Student: The target is a DUF2383 domain-containing protein from Paracoccaceae.

Target sequence: MEPNPLHPTLDADPSPTEALSELHTRLLDTVAGFDKALEKAEPDFARIVRAFLDLHRDHANATGDMLARAGHDPGRDGSVFGTVNRGLVEVRSWFDRIDIEQMDALVQAEKHLLEAFDIAIASIADDQRKAALGAMRDAQIALMDQHCPPS

Starting minibinder sequence: SEREELKRKEVIIIDLLYELGYKARNGSEKEFLEFKRKFLREAEKLLPKEQYESIKKIANAVERHGEKYFAR

Structure prediction before any mutation:
């Protein structure tokens, strides 16, 4: 079974506001999840988790500001991905983290966040916002390159 | 080995769960329900009955939270 194939077609593309709201919501949910991970992380891994957490907080604030400047309420309901993240915690507990690598869990979460960046960047026509989101995506990739083993 | 197979199953389920969330936020209701059926079929193959029942509850919760996006 191949991991994470995208559905070959979608009935509708998200609007720029929808894609940006989705990204912002996923950043908020990722911050919440990394806060929890930090509570349980051993010192060496905690340093890595904190670096990503700080970056995601900055990006959540920046995307929230983009939504506010566009006259939209920043998404306050991350219930879909809040539910997904709770499911991820439960699933990981079933496997007792066999050959556990907290780093693998982090990398998987980071990759899925990059997908949300890609969708938002593709949806936005405004060059300034597209460049800002690109810079955020690049910063995330750089942090992954610094701390994560090559896949 | 049994360890490698369990890790593979974990990765597959997690990736499918992320995709389910993506479909709920960004896909049509039809696309989401088609994927939910696929997700549950794959989960049933990979998970013991008790875990499969839990994954069904998670999928149903994702659907409930996604409903506000389907009418778009």
């Amino acid at each position: 079974m191949e991991p994470n194939p995208l559905h070959p077609t979608l009935d509708a593309d998200p609007s720029p506001t929808e894609a940006l709201s989705e990204l912002h919501t996923r950043l908020l949910d990722t911050v919440a999840g990394f806060d929890k991970a930090l509570e349980k992380a051993e010192p060496d891994f905690a340093r890595i988790v904190r670096a990503f957490l700080d970056l995601h907080r900055d990006h959540a604030n920046a995307t929230g500001d983009m939504l506010a400047r566009a006259g939209h309420d920043p998404g306050r309901d991350g219930s879909v991905f809040g539910t997904v993240n709770r499911g991820l915690v439960e699933v990981r507990s079933w496997f007792d983290r066999i050959d556990i690598e907290q780093m693998d869990a982090l990398v998987q979460a980071e990759k899925h966040l990059l997908e949300a960046f890609d969708i938002a960047i593709a949806s936005i026509a405004d060059d300034q916002r597209k460049a800002a989101l690109g810079a955020m995506r690049d910063a995330q990739i750089a942090l992954m390159d610094q701390h994560c083993p090559p896949s | 080995s049994e360890r490698e197979e369990l890790k593979r199953k974990e990765v597959i389920i997690i990736d499918l769960l992320y995709e389910l969330g993506y479909k709920a936020r960004n896909g049509s209701e039809k696309e989401f329900l088609e994927f939910k059926r696929k997700f549950l079929r794959e989960a049933e193959k990979l998970l013991p009955k008790e875990q499969y029942e839990s994954i069904k509850k998670i999928a149903n919760a994702v659907e409930r939270h996604g409903e506000k996006y389907f009418a778009r």

All structures and effects here come from computation, with none measured by experiment.

The first candidate changes the binder from I to E at position 12 and K to E at position 23. What happens?

Tutor: The starting binder has no reliably predicted placement, so neither original residue has contacts to describe. Predicted affinity is about the same, and the start remains the baseline. E12 finds no consistent partner, and E23 only brushes target T9.

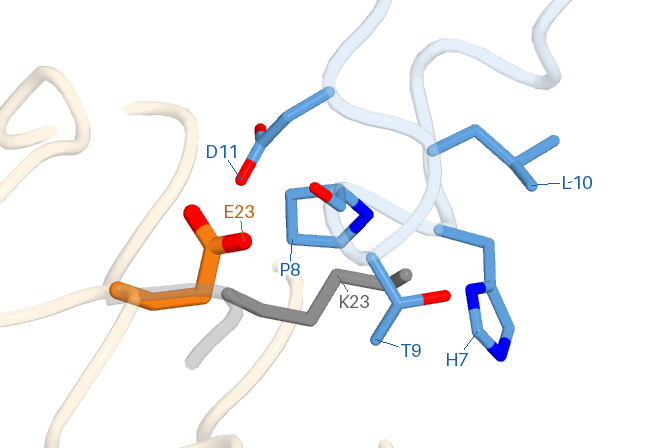
K to E at position 23 near target H7 through D11, with the old side chain gray, the new one orange and target residues blue. Only one of the repeated predictions is pictured each time, with dashes for its possible hydrogen bonds; some don't hold up in repeat predictions, and the text doesn't count them.

Student: What about Y to Q at position 22, in helix 1, with I to L at position 55, in helix 3?

Tutor: Neither has a defined contact beforehand. The candidate scores level with the baseline and is set aside. Where it sits on the target is still uncertain.

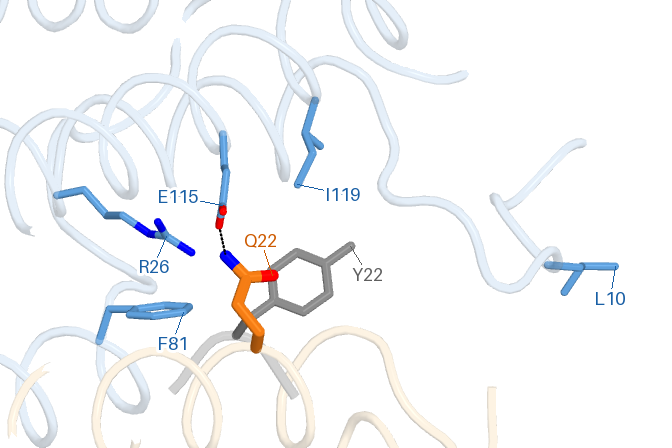
Y to Q at position 22, with target L10, R26, F81, E115 and I119.

Student: And I to E at position 12 with Y to W at position 18?

Tutor: Both are in helix 1, without assignable partners. Predicted affinity hardly moves, so the baseline stays. Even with the larger aromatic ring, no dependable binding arrangement emerges.

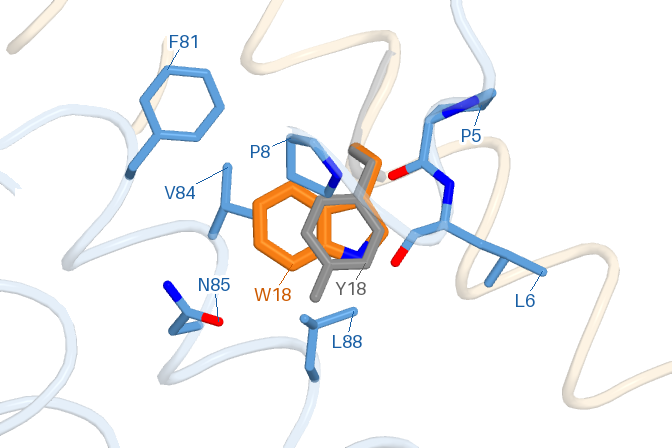
Y to W at position 18 near target L6, F81, V84 and L88, with the old binder overlaid on the new pose.

Student: What does S to Q at position 28 do by itself?

Tutor: Binder S28 lies in a loop, again with no defined contacts. The substitution is expected to enhance affinity greatly, and this candidate becomes the baseline. The binder now has a credible placement, with helices 1 and 3 against the target. Yet Q28 makes no lasting contact, so its contacts do not explain the gain. An effect on the loop's shape is one possibility.

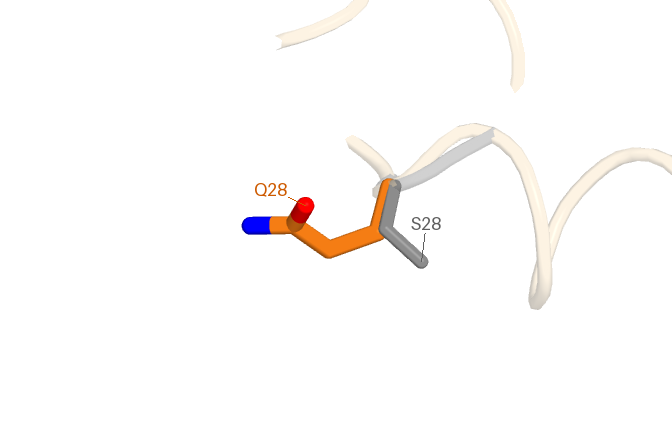
S to Q at position 28, with the old binder overlaid on the new pose and no target residue near enough to draw.

Student: How about L to F at position 6 and Y to H at position 69?

Tutor: L6, in helix 1, rests against target F95, while Y69, in helix 3, grazes target S79 and V80. Predicted affinity is much lower, and both substitutions are dropped. F6 still meets target F95 and H69 grazes target V80, but the binder shifts and its I58 loses contact with target E90. The bulkier F6 may force that movement, though the two effects cannot be separated.

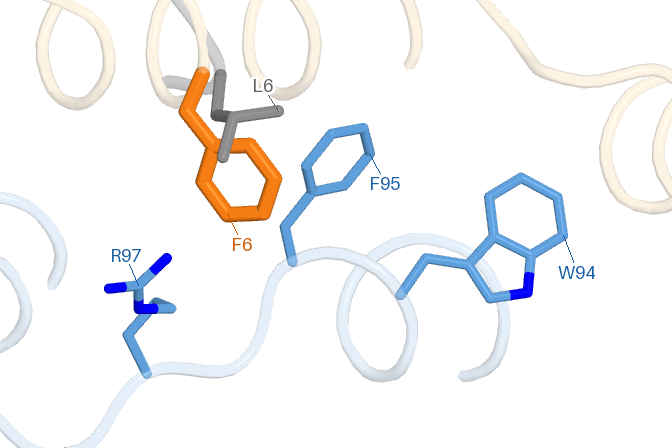
L to F at position 6 near target W94, F95 and R97, with the old binder overlaid on the new pose.

Student: What comes of Q to H at position 51 with H to K at position 65?

Tutor: Both sit in helix 3, Q51 against target W94 and H65 against target D77, S79 and V80. This pair is expected to help, and it joins the baseline. H51 stays on target W94, while K65 keeps the contact with target V80 and donates a hydrogen bond to the backbone of target D77. Lysine's reach may make that bond possible, but the histidine ring lying against tryptophan could also contribute.

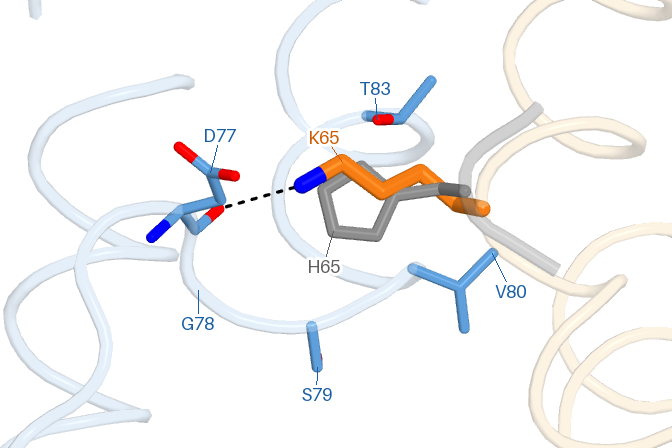
H to K at position 65, with target D77, G78, S79, V80 and T83.

Student: Suppose the substitutions are L to V at position 6 and V to F at position 62.

Tutor: L6 contacts target F95, and V62, in helix 3, contacts target V80. The candidate scores far below the baseline, which stays. V6 still reaches target F95, F62 spreads over target V80, T83 and V84, and binder I14 picks up target V91. More contact need not mean a better fit: the ring may crowd the target helix, or the shorter V6 may cover its partner less well.

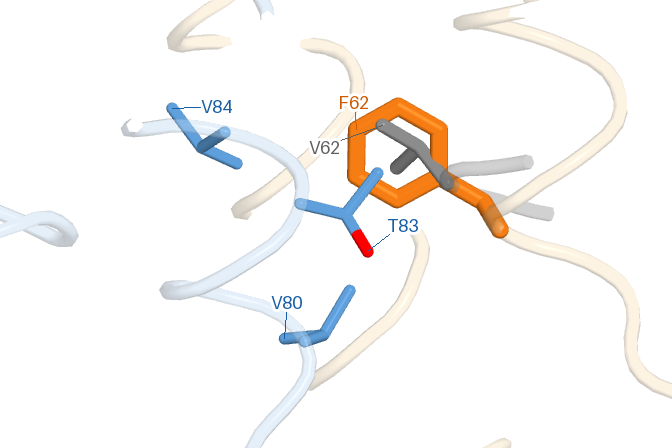
V to F at position 62, with target V80, T83 and V84.

Student: And E to L at position 10 with R to K at position 25?

Tutor: In helix 1, E10 lies against target F95, close to the likewise negative target D96, and R25 lies on target V80 and F81. These substitutions are expected to reduce affinity sharply and are not kept. The binder no longer has a reliable placement. Lysine preserves the charge but lacks arginine's broad, flat tip, which may matter beside target F81. Losing a charged side chain at position 10 could also be responsible.

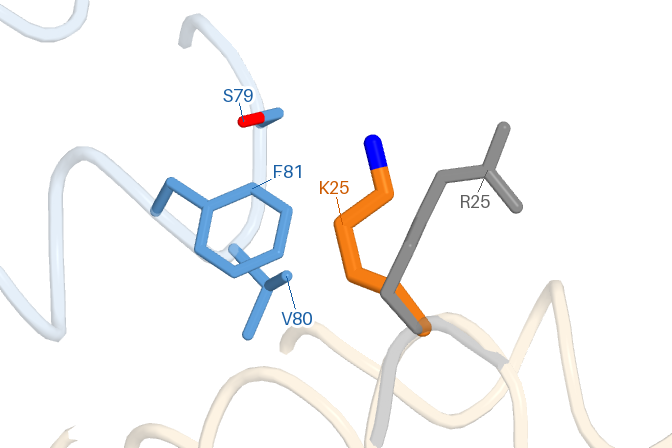
R to K at position 25 near target S79, V80 and F81, with the candidate overlaid on the earlier design's pose.

Student: What about V to Q at position 62 and Y to T at position 69?

Tutor: V62 sits on target V80, and Y69 just skims target S79. Predicted affinity is lower, so the baseline holds. Q62 contacts target V80 and T83, T69 has no stable partner, and binder I14 gains target V91. A polar amide may suit the nonpolar target V80 less well than valine does, although removing the tyrosine could share the blame.

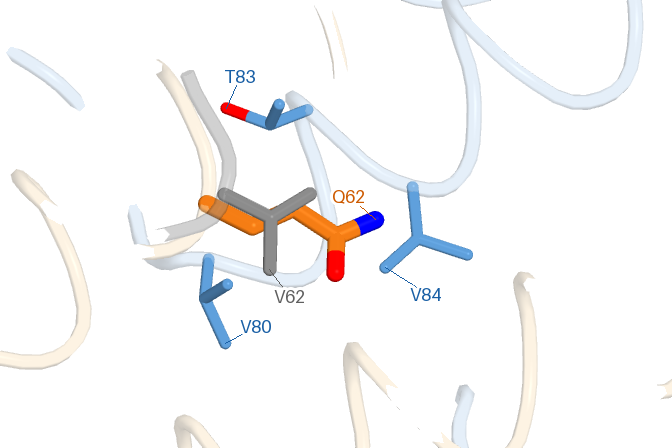
V to Q at position 62, with target V80, T83 and V84.

Student: How do I to L at position 13 and S to D at position 54 fare?

Tutor: I13, in helix 1, meets target V91, and S54, in helix 3, meets target W94. The candidate scores about even with the baseline and is not adopted. L13 touches target V91 and F95, while D54 stays on target W94 but brings its negative charge near target E90. Both changes may be harmless, or added packing may offset some repulsion.

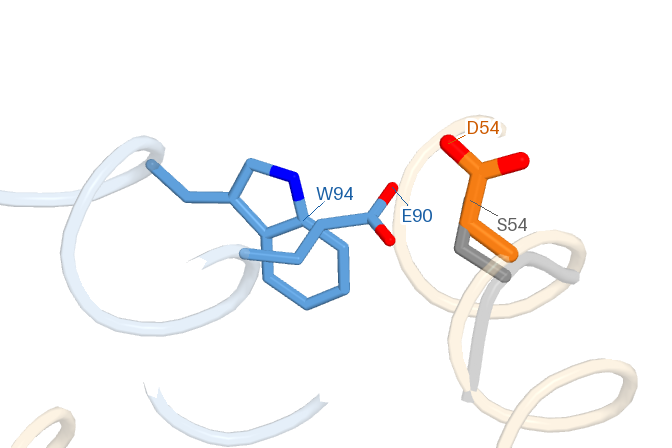
S to D at position 54, with target E90 and W94.

Student: What of E to H at position 10 together with I to W at position 13?

Tutor: E10 is on target F95 near target D96, and I13 is on target V91. The pair is expected to hurt badly and is discarded. H10 keeps target F95, but W13 hardly reaches target V91. The binder moves, its V62 gaining target T83 as its K9 loses target F95. Tryptophan is plausibly too large for this spot, though H10 may contribute.

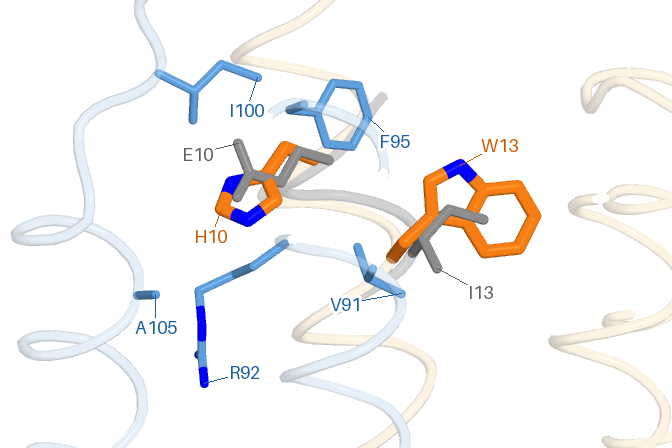
E to H at position 10 and I to W at position 13 near target V91, R92 and F95, with the old binder overlaid on the new pose.

Student: And I to S at position 14 with K to I at position 56?

Tutor: I14, in helix 1, presses against target L88 and R92, while K56, in helix 3, has no regular partner on the target. Predicted affinity is higher, and both substitutions enter the baseline. S14 lightly touches target L88 and V91, I56 also lacks a regular partner, and binder E10 now lies against target R92. The smaller serine may leave room for those opposite charges to meet, but an indirect effect of I56 is also possible.

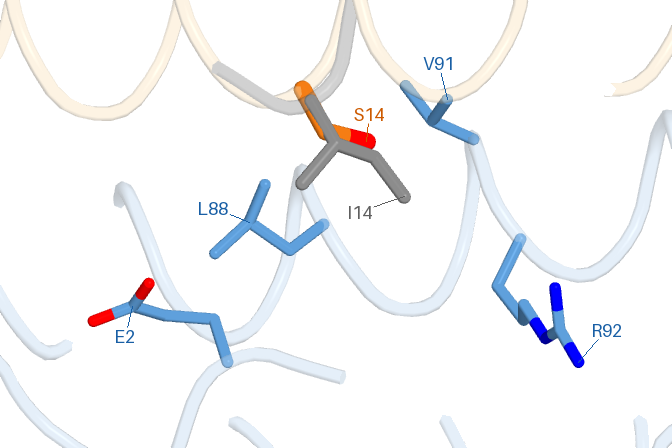
I to S at position 14, with target E2, L88, V91 and R92.

Student: What does L to Y at position 47 do alone?

Tutor: L47 reaches from a loop to target W94 and F95. The candidate scores below the baseline, so leucine stays. Y47 touches both rings, and elsewhere binder K7 gains a salt bridge to target D96, binder K68 a hydrogen bond to the backbone of target G78, and binder Y69 a contact with target V80. However, binder K9 loses target F95. The fit around the two rings may matter more than those additions.

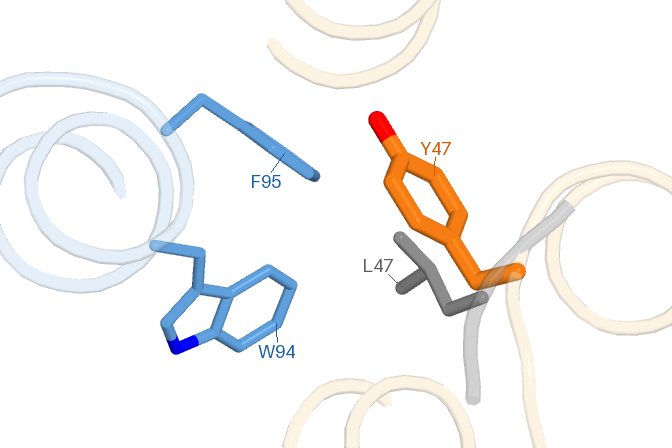
L to Y at position 47, with target W94 and F95.

Student: How about S to M at position 54?

Tutor: S54 rests on target W94. Predicted affinity is essentially unchanged, as is the baseline. The longer M54 reaches target E90 as well as W94. Since serine, aspartate and methionine all appear in candidates that tie in their comparisons, this position seems permissive.

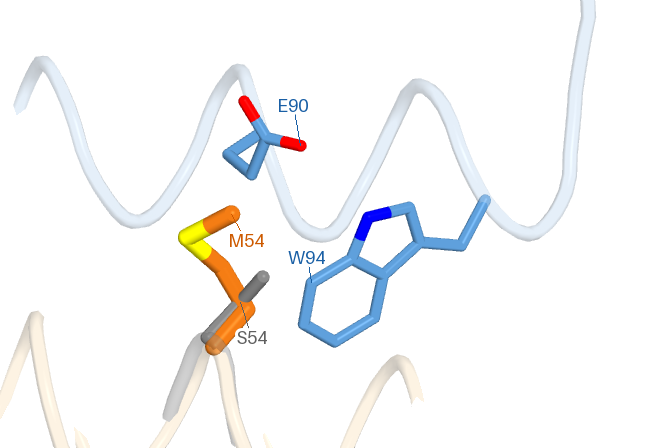
S to M at position 54, with target E90 and W94.

Student: What happens with I to E at position 55 and V to I at position 62?

Tutor: I55 contacts target W94, and V62 now contacts target V80 and T83. The pair is expected to reduce affinity greatly and is rejected. No trustworthy placement remains. A charge against the tryptophan may be costly to shield from water, or even one extra carbon may crowd position 62.

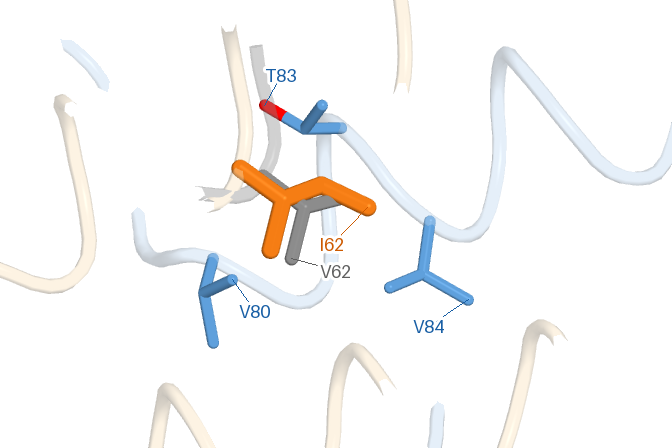
V to I at position 62 near target V80, T83 and V84, with the candidate overlaid on the earlier design's pose.

Student: And I to R at position 13 with L to I at position 47?

Tutor: I13 covers target V91, and L47 spans target W94 and F95. Predicted affinity is far lower, leaving the baseline in place. R13 only grazes target V91, I47 retains just target W94, and the binder shifts, with its K9 also leaving target F95. Either a charge at a nonpolar contact or the different branching of isoleucine could loosen this cluster.

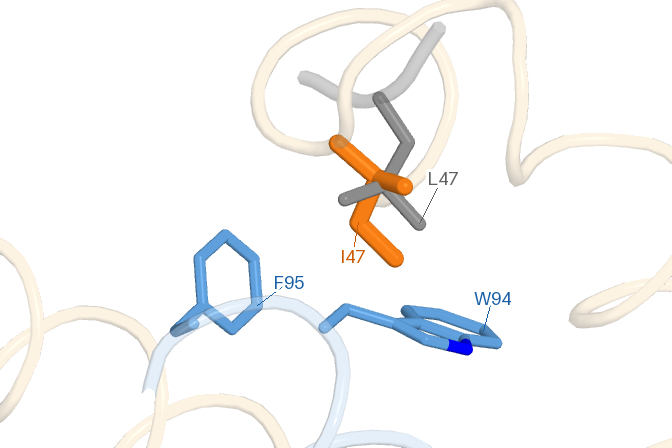
L to I at position 47, with target W94 and F95.

Student: What about I to T at position 55?

Tutor: I55 lies against target W94. The substitution is expected neither to help nor to hurt appreciably, and it is not carried forward. T55 holds that contact, while binder Y18 gains target P3 and binder I58 gains target W94. A smaller, uncharged polar side chain apparently suffices here.

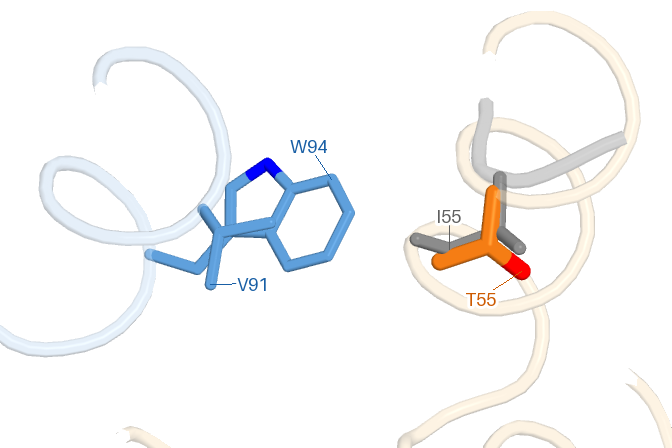
I to T at position 55, with target V91 and W94.

Student: What does a charge reversal do, E to K at position 10?

Tutor: In this baseline, E10 contacts target R92 and F95 and forms a salt bridge with that arginine. The candidate scores about the same, so glutamate stays. K10 keeps target F95 and bridges to target D96 instead, while sitting near the positive target R92. Binder L47 loses target F95. With target charges of both signs nearby, either binder charge seems able to find a partner.

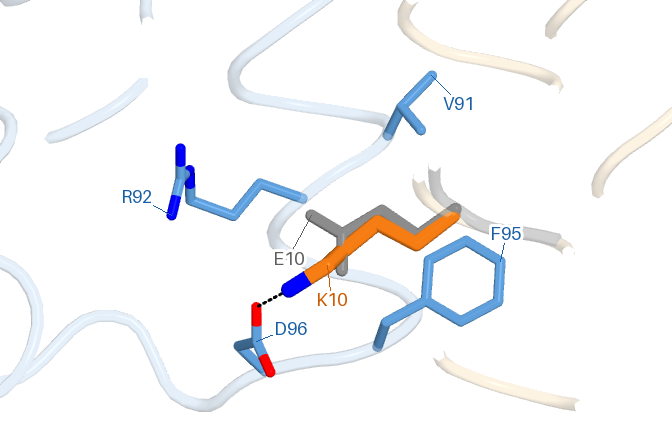
E to K at position 10, with target V91, R92, F95 and D96.

Student: And L to I at position 17 with Y to T at position 18?

Tutor: In helix 1, L17 sits on target G87 and L88, and Y18 skims target L6 and V84. Predicted affinity is similar, and the baseline is retained. I17 contacts target V84 and L88, and T18 lightly touches those two and target L6. Binder Y22 gains target F81 as binder L47 loses target F95, which suggests packing is redistributed without net benefit.

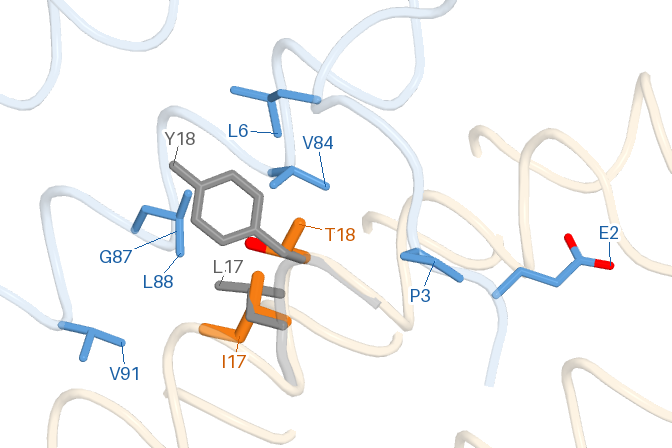
L to I at position 17 and Y to T at position 18, with target L6, V84, G87 and L88.

Student: Which design comes out best overall?

Tutor: It is the baseline carrying S to Q at position 28, Q to H at position 51, H to K at position 65, I to S at position 14 and K to I at position 56. Its predicted affinity is far higher than the start's, and its interface is modelled with confidence.

Final sequence: SEREELKRKEVIISDLLYELGYKARNGQEKEFLEFKRKFLREAEKLLPKEHYESIIKIANAVERKGEKYFAR

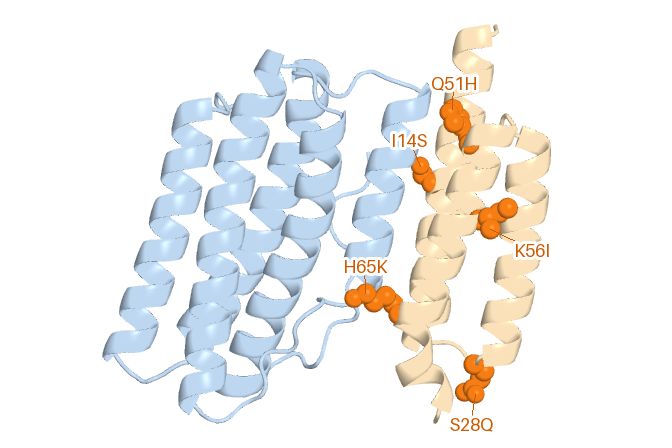
The whole final complex, with the target pale blue, the binder pale orange and side chains that differ from the start as orange spheres.

Student: So what does this target want from a binder?

Tutor: The predictions favor closely fitted, mostly nonpolar packing along the target's helical surface from V80 to F95. At one end, binder L6, K9, E10 and L47 surround target F95, while binder L47, H51, S54 and I55 surround target W94. In the middle, binder I13 meets target V91, and binder L17 and I58 cover target G87, with the leucine also reaching target L88. At the other end, binder R25, V62 and K65 gather around target V80, and the lysine bonds to the backbone of target D77.

On the binder, the favored side chains are leucine at 6 and 47, isoleucine or leucine at 13 and 17, valine at 62, arginine at 25 and a charge of either sign at 10. H51 with K65, and S14 with I56, are favored as pairs. Q28 brings a large predicted gain without a steady contact of its own. Position 54 tolerates variety, and 55 accepts threonine.

The predictions disfavor tyrosine at 47. They also caution against aromatic bulk at 6, 13 or 62, a charge at 13 or 55, and glutamine or isoleucine in place of V62, although each of those warnings rests on paired substitutions.